# Side-chain changes at the interface between an antibody Fv and an ArsR family regulator

The target is an ArsR family transcriptional regulator from Halobacteria, or possibly one domain of it: MSEEVAATSFEACLEALGHVERRRLLLSLLNGTSDEDRAVTLDQLDSDAEDETLKLSMHHVHLPKLEESGFIDANRQEHFVTRGPRFNEIQPLLELLDNNRGQLPDGWV

The starting binder is an antibody Fv: VH: QITLKESGPTLVKPTQTLTLTCTVSGFSLTLNRVHWIRQPPGKALEWLGVIGPKGVTGYNAAFMSRLTITKDNSKNQVVLTMNNMDPVDTATYYCARDDPVSYSFDYWGQGTLVTVSS VL: DIQMTQSPSSLSASVGDRVTITCKASQDVRNFVAWYQQKPGKAPKLLIYDASNRHTGVPDRFSGSGYGTDFTFTISSLQPEDIATYFCQQNYYQPYTFGQGTKLEIK

In silico complex, binder last:
């Protein structure tokens, strides 16, 4: 039986966007960080975490959830998070949000 | 030393299935993405698809119905399978690694010419 | 799909000349543009990434610039070993797409 290519569902995209920390990470990967980097370092993620609970949820909930859908690749040995093979499937929705910031509630990121 | 090398048949008949193997060295398939790209004679390069560290794939929609990329991490092998080959699929086929920061193809295999003819 | 339109298709110049190749994207690709050198019978070699950054080991005479849709690749002083075909490529949207190439020859 040949392996079928499964498209990312809209539901999977909405689930990925359903948490502020996942939105912040995906937008960083969309637009890049300062100094022309397109990867986000794990040290930067840990440094940005306000407390240990957020740091743990980032590593144990948010990164795995985004990895599972193929939106990111988390390289824990080289300490980077990059766009994954299916990032382009969520990219239009990210751009829609990013281009319409003025219509979104405070705190959406 | 990072290397990639394509292997497989150089001649395929129309309607047959092409299977190419990319053997990598000097980096881990569990940490890096590998892409397949082809170049028809005298024409531009065409991106075919990618396989990521966790085995998730992304494909060029133009080829998606007949293209499969798989890998075996322990053998350092990435495999391209393309069904229903046609003479227009005659090209040099490359595998390449992308750079995690720029997403540009920093290491390429030497390529293998696949000719599709009756 | 994003079309990358490269100009010129071929170019002939003398050693020491400044060479300029342009690439236009059909949509905004930010700075997600790379430039490659390809010699006959060889795989492409990465020269420029992120529109303007030289890849490790690439001589200073190679440079790039641009953002959005209009990109330029320059060889400041052409050397004999620079005979090759040069390609632009966008990696902002899948499928990643390449320009048709510019064949560079020495007079």
């Amino acid at each position: 039986m040949s392996e079928e290519v499964a498209a990312t569902s809209f539901e999977a995209c909405l689930e990925a966007l359903g948490h502020v920390e996942r939105r912040r990470l995906l937008l960083s990967l969309l637009n890049g960080t300062s100094d022309e980097d397109r990867a986000v370092t794990l040290d930067q993620l840990d440094s940005d975490a306000e407390d240990e609970t957020l740091k743990l949820s980032m590593h144990h909930v948010h990164l795995p959830k985004l990895e599972e859908s193929g939106f990111i690749d988390a390289n824990r040995q080289e300490h980077f998070v990059t766009r994954g093979p299916r990032f382009n499937e969520i990219q239009p929705l990210l751009e829609l949000l990013d281009n319409n910031r003025g219509q979104l509630p405070d705190g959406w990121v | 030393q990072i290397t990639l090398k394509e292997s497989g048949p150089t001649l395929v008949k129309p309607t047959q299935t092409l299977t190419l193997t990319c053997t990598v060295s000097g980096f881990s398939l569990t940490l890096n993405r590998v892409h397949w790209i082809r170049q028809p004679p005298g024409k531009a390069l065409e991106w075919l698809g990618v396989i990521g560290p966790k085995g998730v794939t992304g494909y060029n929609a133009a080829f998606m119905s007949r293209l499969t990329i798989t890998k075996d991490n322990s053998k350092n092998q990435v495999v391209l399978t393309m069904n229903n080959m046609d003479p227009v699929d005659t090209a040099t086929y490359y595998c390449a690694r992308d750079d995690p920061v720029s997403y540009s193809f920093d290491y390429w295999g030497q390529g293998t010419l696949v000719t599709v003819s009756s | 799909d994003i079309q990358m339109t490269q100009s010129p298709s071929s170019l002939s110049a003398s050693v020491g000349d400044r060479v300029t190749i342009t690439c236009k994207a059909s949509q905004d690709v930010r700075n997600f543009v790379a430039w490659y050198q390809q010699k006959p019978g060889k795989a492409p070699k990465l020269l420029i990434y992120d529109a303007s950054n030289r890849h490790t080991g690439v001589p200073d005479r190679f440079s790039g610039s641009g953002y959005g849709t209009d990109f330029t690749f320059t060889i400041s002083s052409l050397q004999p070993e620079d005979i090759a075909t040069y390609f632009c490529q966008q990696n902002y949207y899948q499928p990643y797409t390449f320009g048709q190439g510019t064949k560079l020859e020495i007079k």

The site centres on the target's strand residues Asp73, Thr82 and Arg83, flanked by loops carrying Arg38, Gln77, Pro85 and Arg86 and by helical residues Asn88, Gln91 and Glu95. Binder residues are marked HC (heavy chain) or LC (light chain), and unmarked residues belong to the target. Numbering is sequential along each chain and follows no antibody scheme.

All structures and outcomes here are computed, and none has been measured experimentally. Each candidate is made from, and compared with, the best design so far, called the template.

## Candidate 1

HC R33S, LC N31S and LC F32D together give a predicted loss. HC Arg33 forms a salt bridge with Asp73 and hydrogen bonds to Thr82 and the Arg83 backbone, whereas the short serine only grazes Asp73. LC Ser31 gives up the asparagine's hydrogen bonds to Arg38. LC Asp32 replaces packing against Arg38 and Arg83 with salt bridges, but any benefit seems outweighed by the other changes.

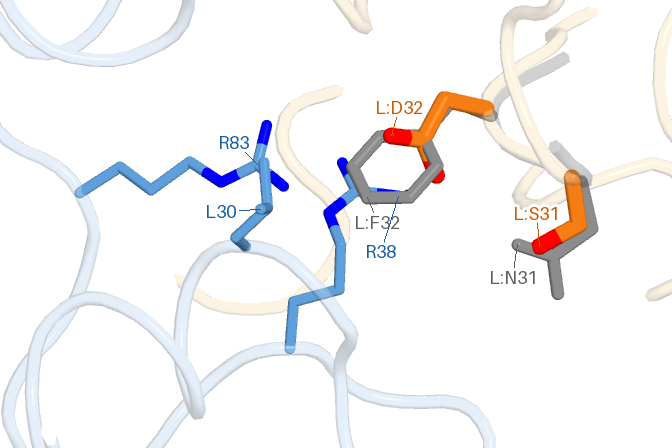
LC F32D and LC N31S beside Leu30, Arg38 and Arg83, with old side chains gray, new ones orange and target residues blue. In every panel, a dashed line is a polar contact in that particular model; the text counts only contacts that most of the models share.

## Candidate 2

With HC L31Q and HC V56I, the Fv is predicted to bind far worse. In the template, HC Leu31 rests against Gln77, and HC Val56 against Gly70 and Arg86. The candidate cannot be placed reliably on the target, so contacts do not explain why such modest changes cost so much.

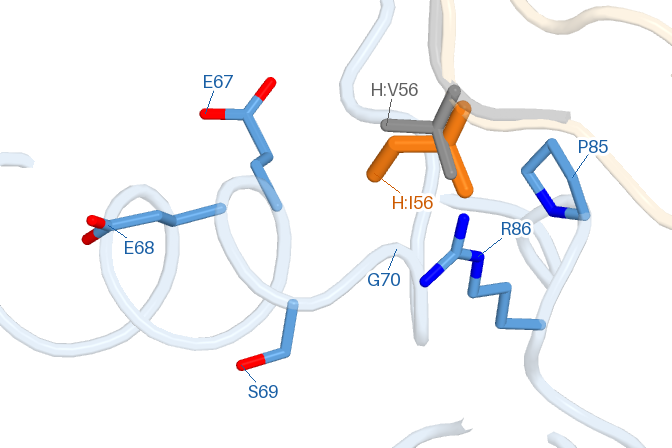
HC V56I, overlaid on the template's pose, near Gly70, Pro85 and Arg86.

## Candidate 3

LC F32L and LC Q94L make the modelled interaction much weaker. LC Leu32 still meets Arg38 but lacks the ring's contact with Arg83. LC Leu94 stays against Asn88 and bonds to it through the main chain, yet cannot supply glutamine's hydrogen bond to the Pro85 backbone. Elsewhere, hydrogen bonds to Arg38 are lost and like charges approach (HC Lys54 and Arg76, LC Asp50 and Asp35), suggesting a widespread disturbance.

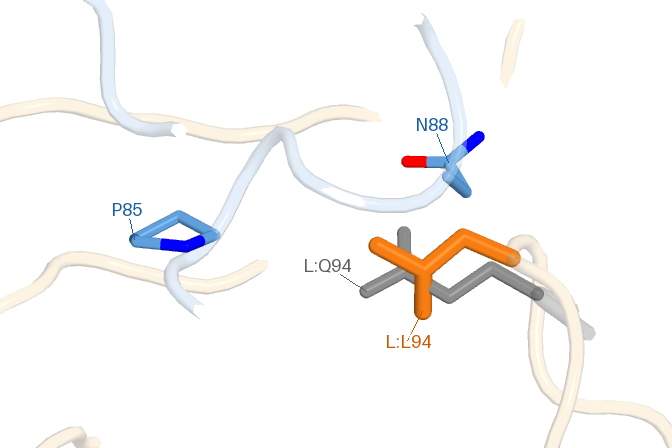
LC Q94L beside Pro85 and Asn88.

## Candidate 4

Pairing HC S102L with LC Y92G brings a large predicted loss, and no dependable binding geometry emerges. The template bonds to Arg38 through the backbone of HC Ser102, and to Arg83 and Gln91 through that of LC Tyr92, whose hydroxyl reaches Glu95. Glycine removes that side chain and may loosen the loop, although the leucine could also be responsible.

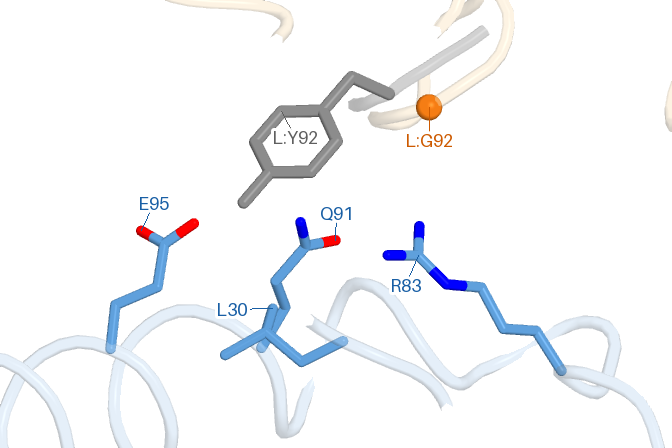
LC Y92G, overlaid on the template's pose, with Leu30, Arg83, Gln91 and Glu95.

## Candidate 5

HC T57E and LC N31E leave predicted binding essentially unchanged. HC Glu57 keeps the backbone hydrogen bond to Arg86 and adds a salt bridge. LC Glu31, despite its complementary charge, loses the asparagine's hold on Arg38, which now bonds to LC Asn91. Other contacts with Arg38, Arg83 and Gln91 lapse, so gains and losses may cancel. The starting design remains the template.

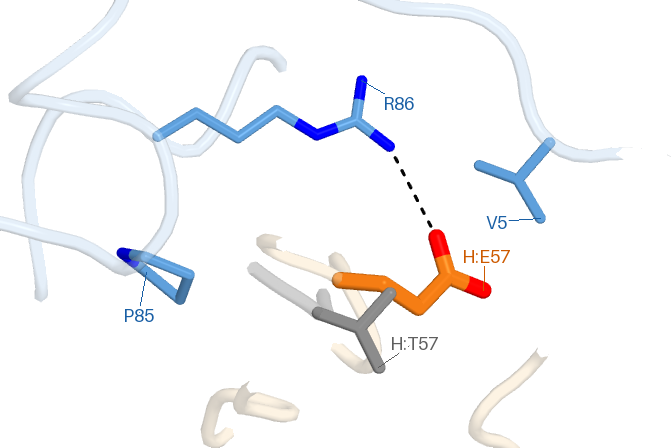
HC T57E beside Val5, Pro85 and Arg86.

## Candidate 6

The combination of HC P100N and LC F32E improves the modelled interface. LC Glu32 still lies along Arg38 and now forms salt bridges with it and Arg83, a plausible advantage over a neutral ring between positive charges. HC Asn100 settles against Phe80, where proline only brushed Thr82. Either mutation could carry the gain, which survives the loss of backbone hydrogen bonds from LC Asn31 to Arg38 and LC Tyr92 to Arg83. Both enter the template.

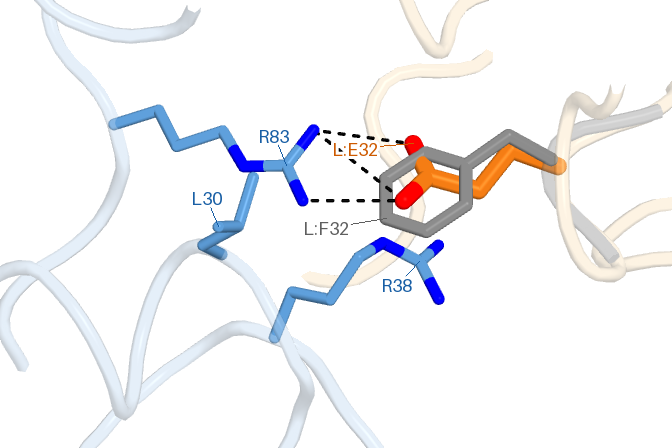
LC F32E beside Leu30, Arg38 and Arg83.

## Candidate 7

On introducing HC R33Q, HC V56S and HC S102W, the modelled interface deteriorates sharply. HC Gln33 hydrogen-bonds to Asp73 and the Arg83 backbone, but loses the salt bridge and the link to Thr82. HC Ser56 keeps Pro85 while releasing Gly70 and Arg86, and HC Trp102 bonds to the Glu36 backbone in place of Arg38. A new salt bridge from HC Lys54 to Glu67 apparently cannot compensate.

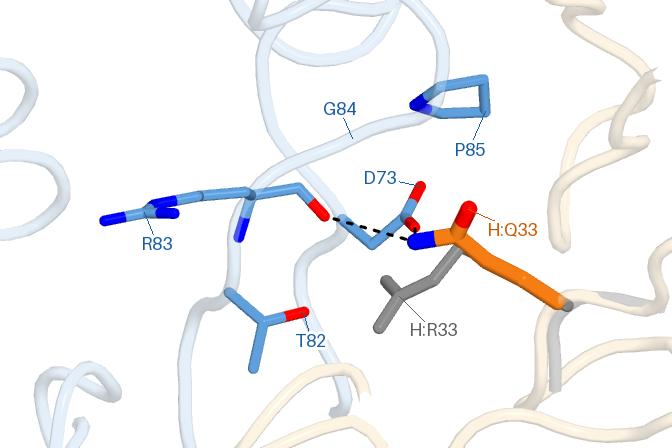
HC R33Q beside Asp73, Thr82 and Arg83.

## Candidate 8

The candidate carrying HC R33K and HC S102E is predicted to bind worse. Lysine preserves the bonds to Asp73 and Arg83 but misses Thr82, suggesting that arginine's branched head offers more than charge. HC Glu102 loses the backbone hydrogen bond to Arg38 without forming a salt bridge, and HC Asn100 leaves Phe80, so the lysine cannot be singled out.

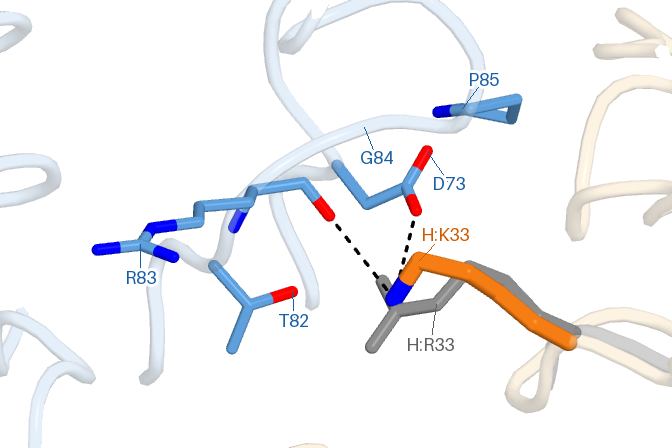
HC R33K beside Asp73, Thr82 and Arg83.

## Candidate 9

HC S102P with LC Y92R yields a predicted gain, and both are carried forward. HC Pro102 retains the backbone hydrogen bond to Arg38 and adds packing against Arg38 and Thr82, perhaps also stiffening the loop. LC Arg92 turns tyrosine's hydrogen bond with Glu95 into a salt bridge, trades packing on Leu30 for a bond to its backbone, and keeps the link to Gln91. Together these seem to outweigh its proximity to the positive Arg83.

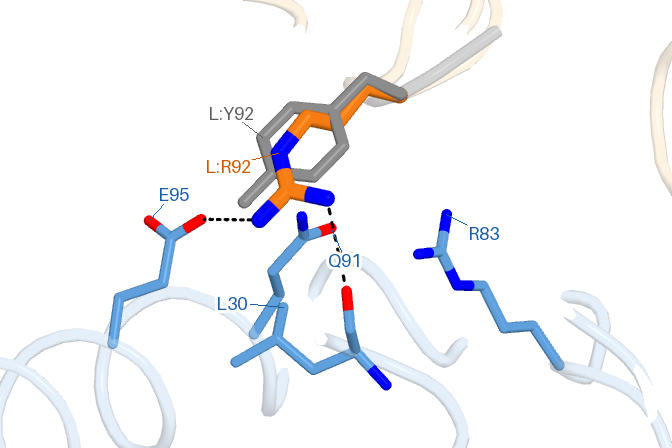
LC Y92R among Leu30, Arg83, Gln91 and Glu95.

## Candidate 10

After HC G58R and HC N100Y, the modelled interaction gets far weaker, and the Fv's placement becomes uncertain. In the template, HC Gly58 lies just at the edge of Pro85 and HC Asn100 against Phe80. Both replacements are much larger, so crowding is a possible cause, though there are no reliable contacts to confirm it.

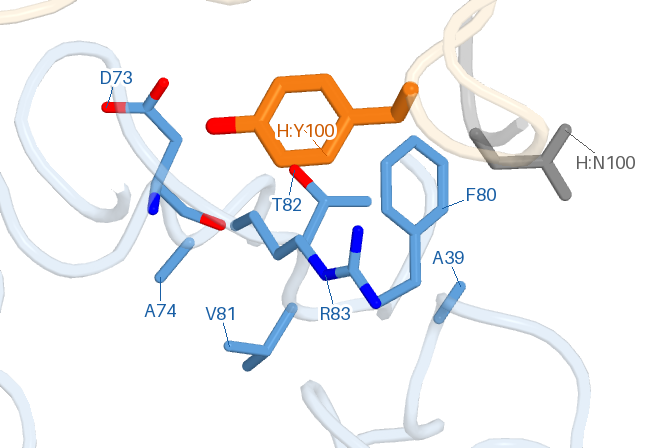
HC N100Y, overlaid on the template's pose, near Asp73, Phe80 and Thr82.

## Candidate 11

HC T57Q, HC G58Y and LC E32Q produce a large predicted loss, leaving no trustworthy model of the complex. Neutral LC Gln32 cannot form glutamate's salt bridges with Arg38 and Arg83. A bulky residue again replaces HC Gly58 near Pro85, and might disturb the neighbouring backbone bond from HC position 57 to Arg86. Both explanations are tentative.

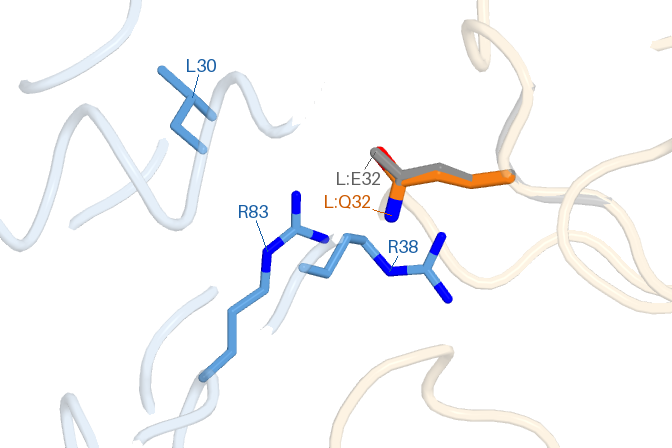
LC E32Q, overlaid on the template's pose, with Leu30, Arg38 and Arg83.

## Candidate 12

With HC L31K and LC E32A, the modelled interface deteriorates. HC Lys31 gains a hydrogen bond to Gln77 but drops leucine's contact with Asn75. LC Ala32 hardly reaches Arg38 and forfeits the salt bridges to it and Arg83, while HC Pro102 also loses its bond to Arg38. Removal of the acid is the likelier cause.

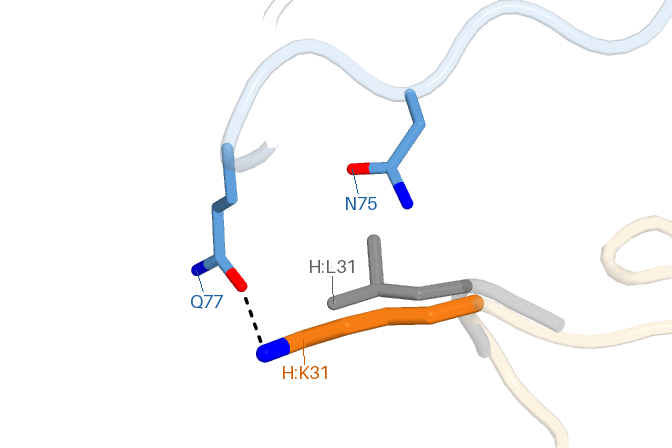
HC L31K beside Asn75 and Gln77.

## Candidate 13

HC L31H and HC V56I make no appreciable difference to predicted binding, and neither is kept. HC His31 maintains packing against Asn75 and Gln77 and adds a backbone hydrogen bond to Asn75. HC Ile56 covers Gly70 and Arg86 but no longer Pro85. Isoleucine is thus tolerated in this setting, which cautions against blaming it alone for candidate 2.

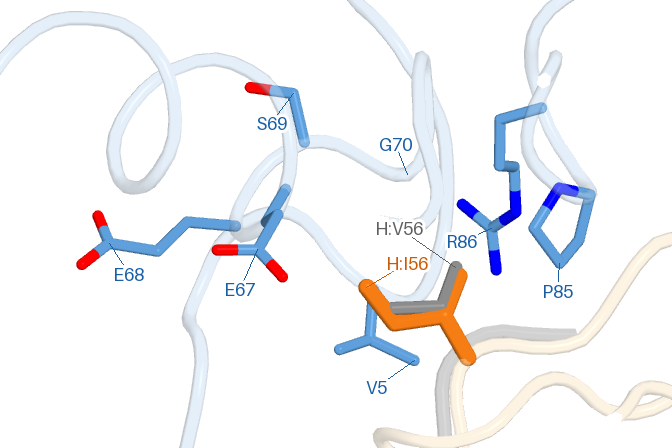
HC V56I near Gly70, Pro85 and Arg86.

## Candidate 14

Combining HC V101W with LC R92Q weakens the modelled interaction. Tryptophan lies against Arg38 and Ala39, where valine made little contact. LC Gln92, however, has only a backbone bond to Arg83 in place of arginine's links to Leu30, Gln91 and Glu95. The LC Glu32 salt bridge to Arg83 and the HC Pro102 bond to Arg38 also disappear, so the added packing seems a poor exchange.

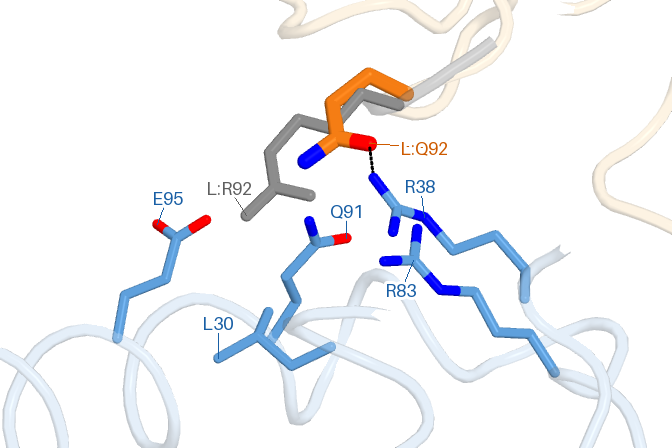
LC R92Q with Leu30, Arg38, Arg83, Gln91 and Glu95.

## Candidate 15

An Fv bearing HC L31Q and LC R92L is predicted to bind worse. HC Gln31 keeps leucine's packing and adds hydrogen bonds to Asn75 and the Arg76 backbone. LC Leu92 merely skims Arg83 and Gln91, and HC Tyr103 loses its bond to Arg83. As in candidate 14, the Glu95 salt bridge is gone, pointing to a role for LC Arg92.

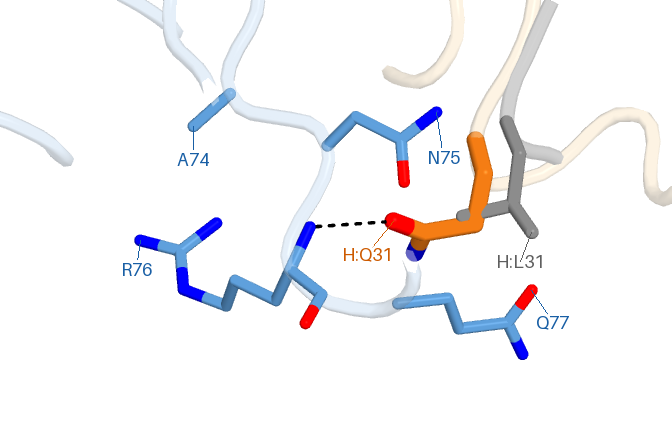
HC L31Q beside Asn75, Arg76 and Gln77.

## Candidate 16

HC L31Y, HC G58P and HC Y103F result in a predicted loss. HC Tyr31 extends its position's packing to Arg76. HC Pro58 sits more firmly on Pro85, but HC Val50 loses that contact and HC Thr57 its bond to Arg86. HC Phe103 stays against Arg83 while lacking the hydroxyl that bonded to the Arg83 and Gly84 backbone. Extra packing again appears unable to replace polar contacts.

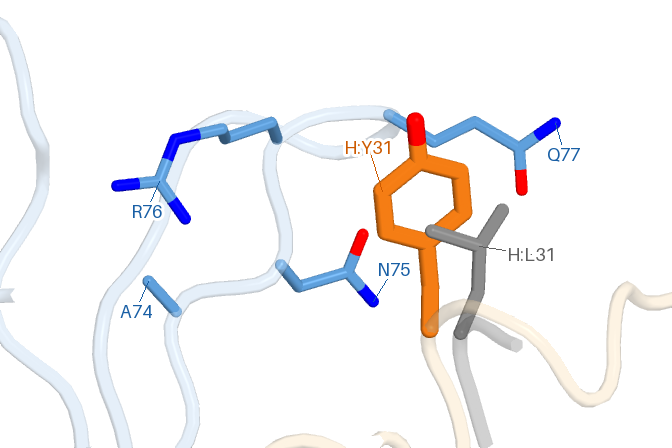
HC L31Y beside Asn75, Arg76 and Gln77.

## Candidate 17

With HC L31H, HC N32Y and HC D99G, the modelled interaction gets stronger, and all are retained. Where leucine only packed, HC His31 hydrogen-bonds to Gln77 and, through its backbone, to Asn75. HC Tyr32 comes lightly against Asn75 and Glu78, whereas asparagine had no stable partner. HC Gly99, like the aspartate before it, scarcely meets the target, and HC Lys54 approaches the like-charged Arg76. Since histidine brought no net gain in candidate 13, the other mutations may help by reshaping the loops, but the contacts leave this open.

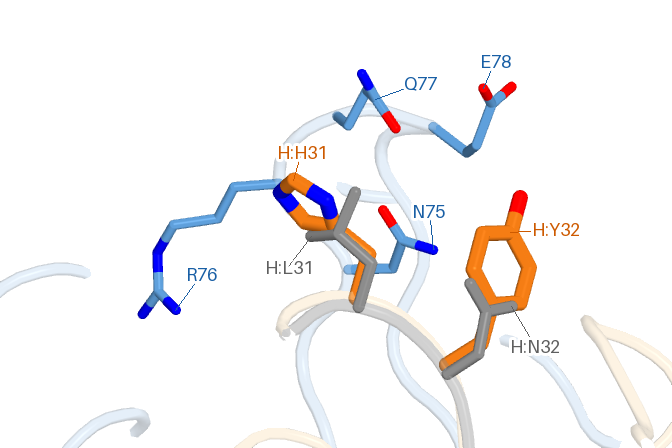
HC L31H and HC N32Y beside Asn75, Arg76, Gln77 and Glu78.

## The resulting design and the target's preferences

Candidate 17 is the best design overall and is predicted to bind far better than the start, with a confidently modelled interface. It carries HC L31H, N32Y, D99G, P100N and S102P, together with LC F32E and Y92R.

Its sequence is: VH: QITLKESGPTLVKPTQTLTLTCTVSGFSLTHYRVHWIRQPPGKALEWLGVIGPKGVTGYNAAFMSRLTITKDNSKNQVVLTMNNMDPVDTATYYCARDGNVPYSFDYWGQGTLVTVSS VL: DIQMTQSPSSLSASVGDRVTITCKASQDVRNEVAWYQQKPGKAPKLLIYDASNRHTGVPDRFSGSGYGTDFTFTISSLQPEDIATYFCQQNRYQPYTFGQGTKLEIK

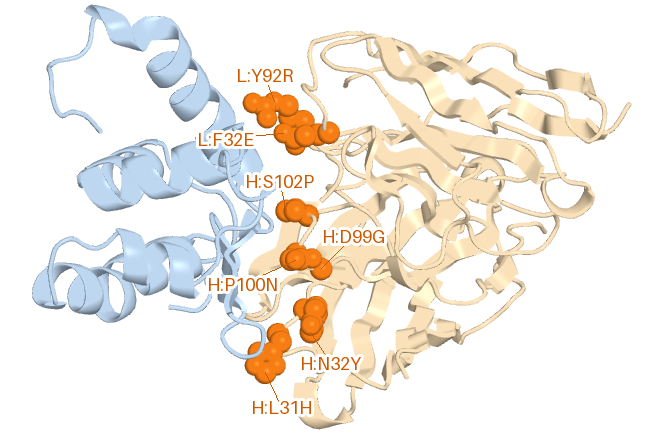
The whole final complex, with the target pale blue, the binder pale orange and side chains that differ from the start as orange spheres.

No mutation is tested alone, so preferences at single positions remain inferences. The predictions chiefly favor matched charges: glutamate at LC 32 for Arg38 and Arg83, arginine at HC 33 for Asp73 and the nearby strand, and arginine at LC 92 for Glu95. The unvaried LC Asp50 and LC Tyr93 also engage Arg38 and Glu95, respectively.

Around these, they favor hydrogen-bonding side chains: tyrosine at HC 103 and glutamine at LC 94 for the backbone from Arg83 to Pro85, and histidine at HC 31 for Gln77, in company with HC Tyr32 and HC Gly99. Compact residues supply the packing, with HC Pro102 on Arg38 and Thr82, HC Asn100 on Phe80, and HC Val50 and HC Val56 on Pro85.

The predictions argue against removing the charges at HC 33, LC 32 or LC 92, against bulky residues at HC 58 or HC 100, and against gaining hydrophobic contact at the expense of established hydrogen bonds.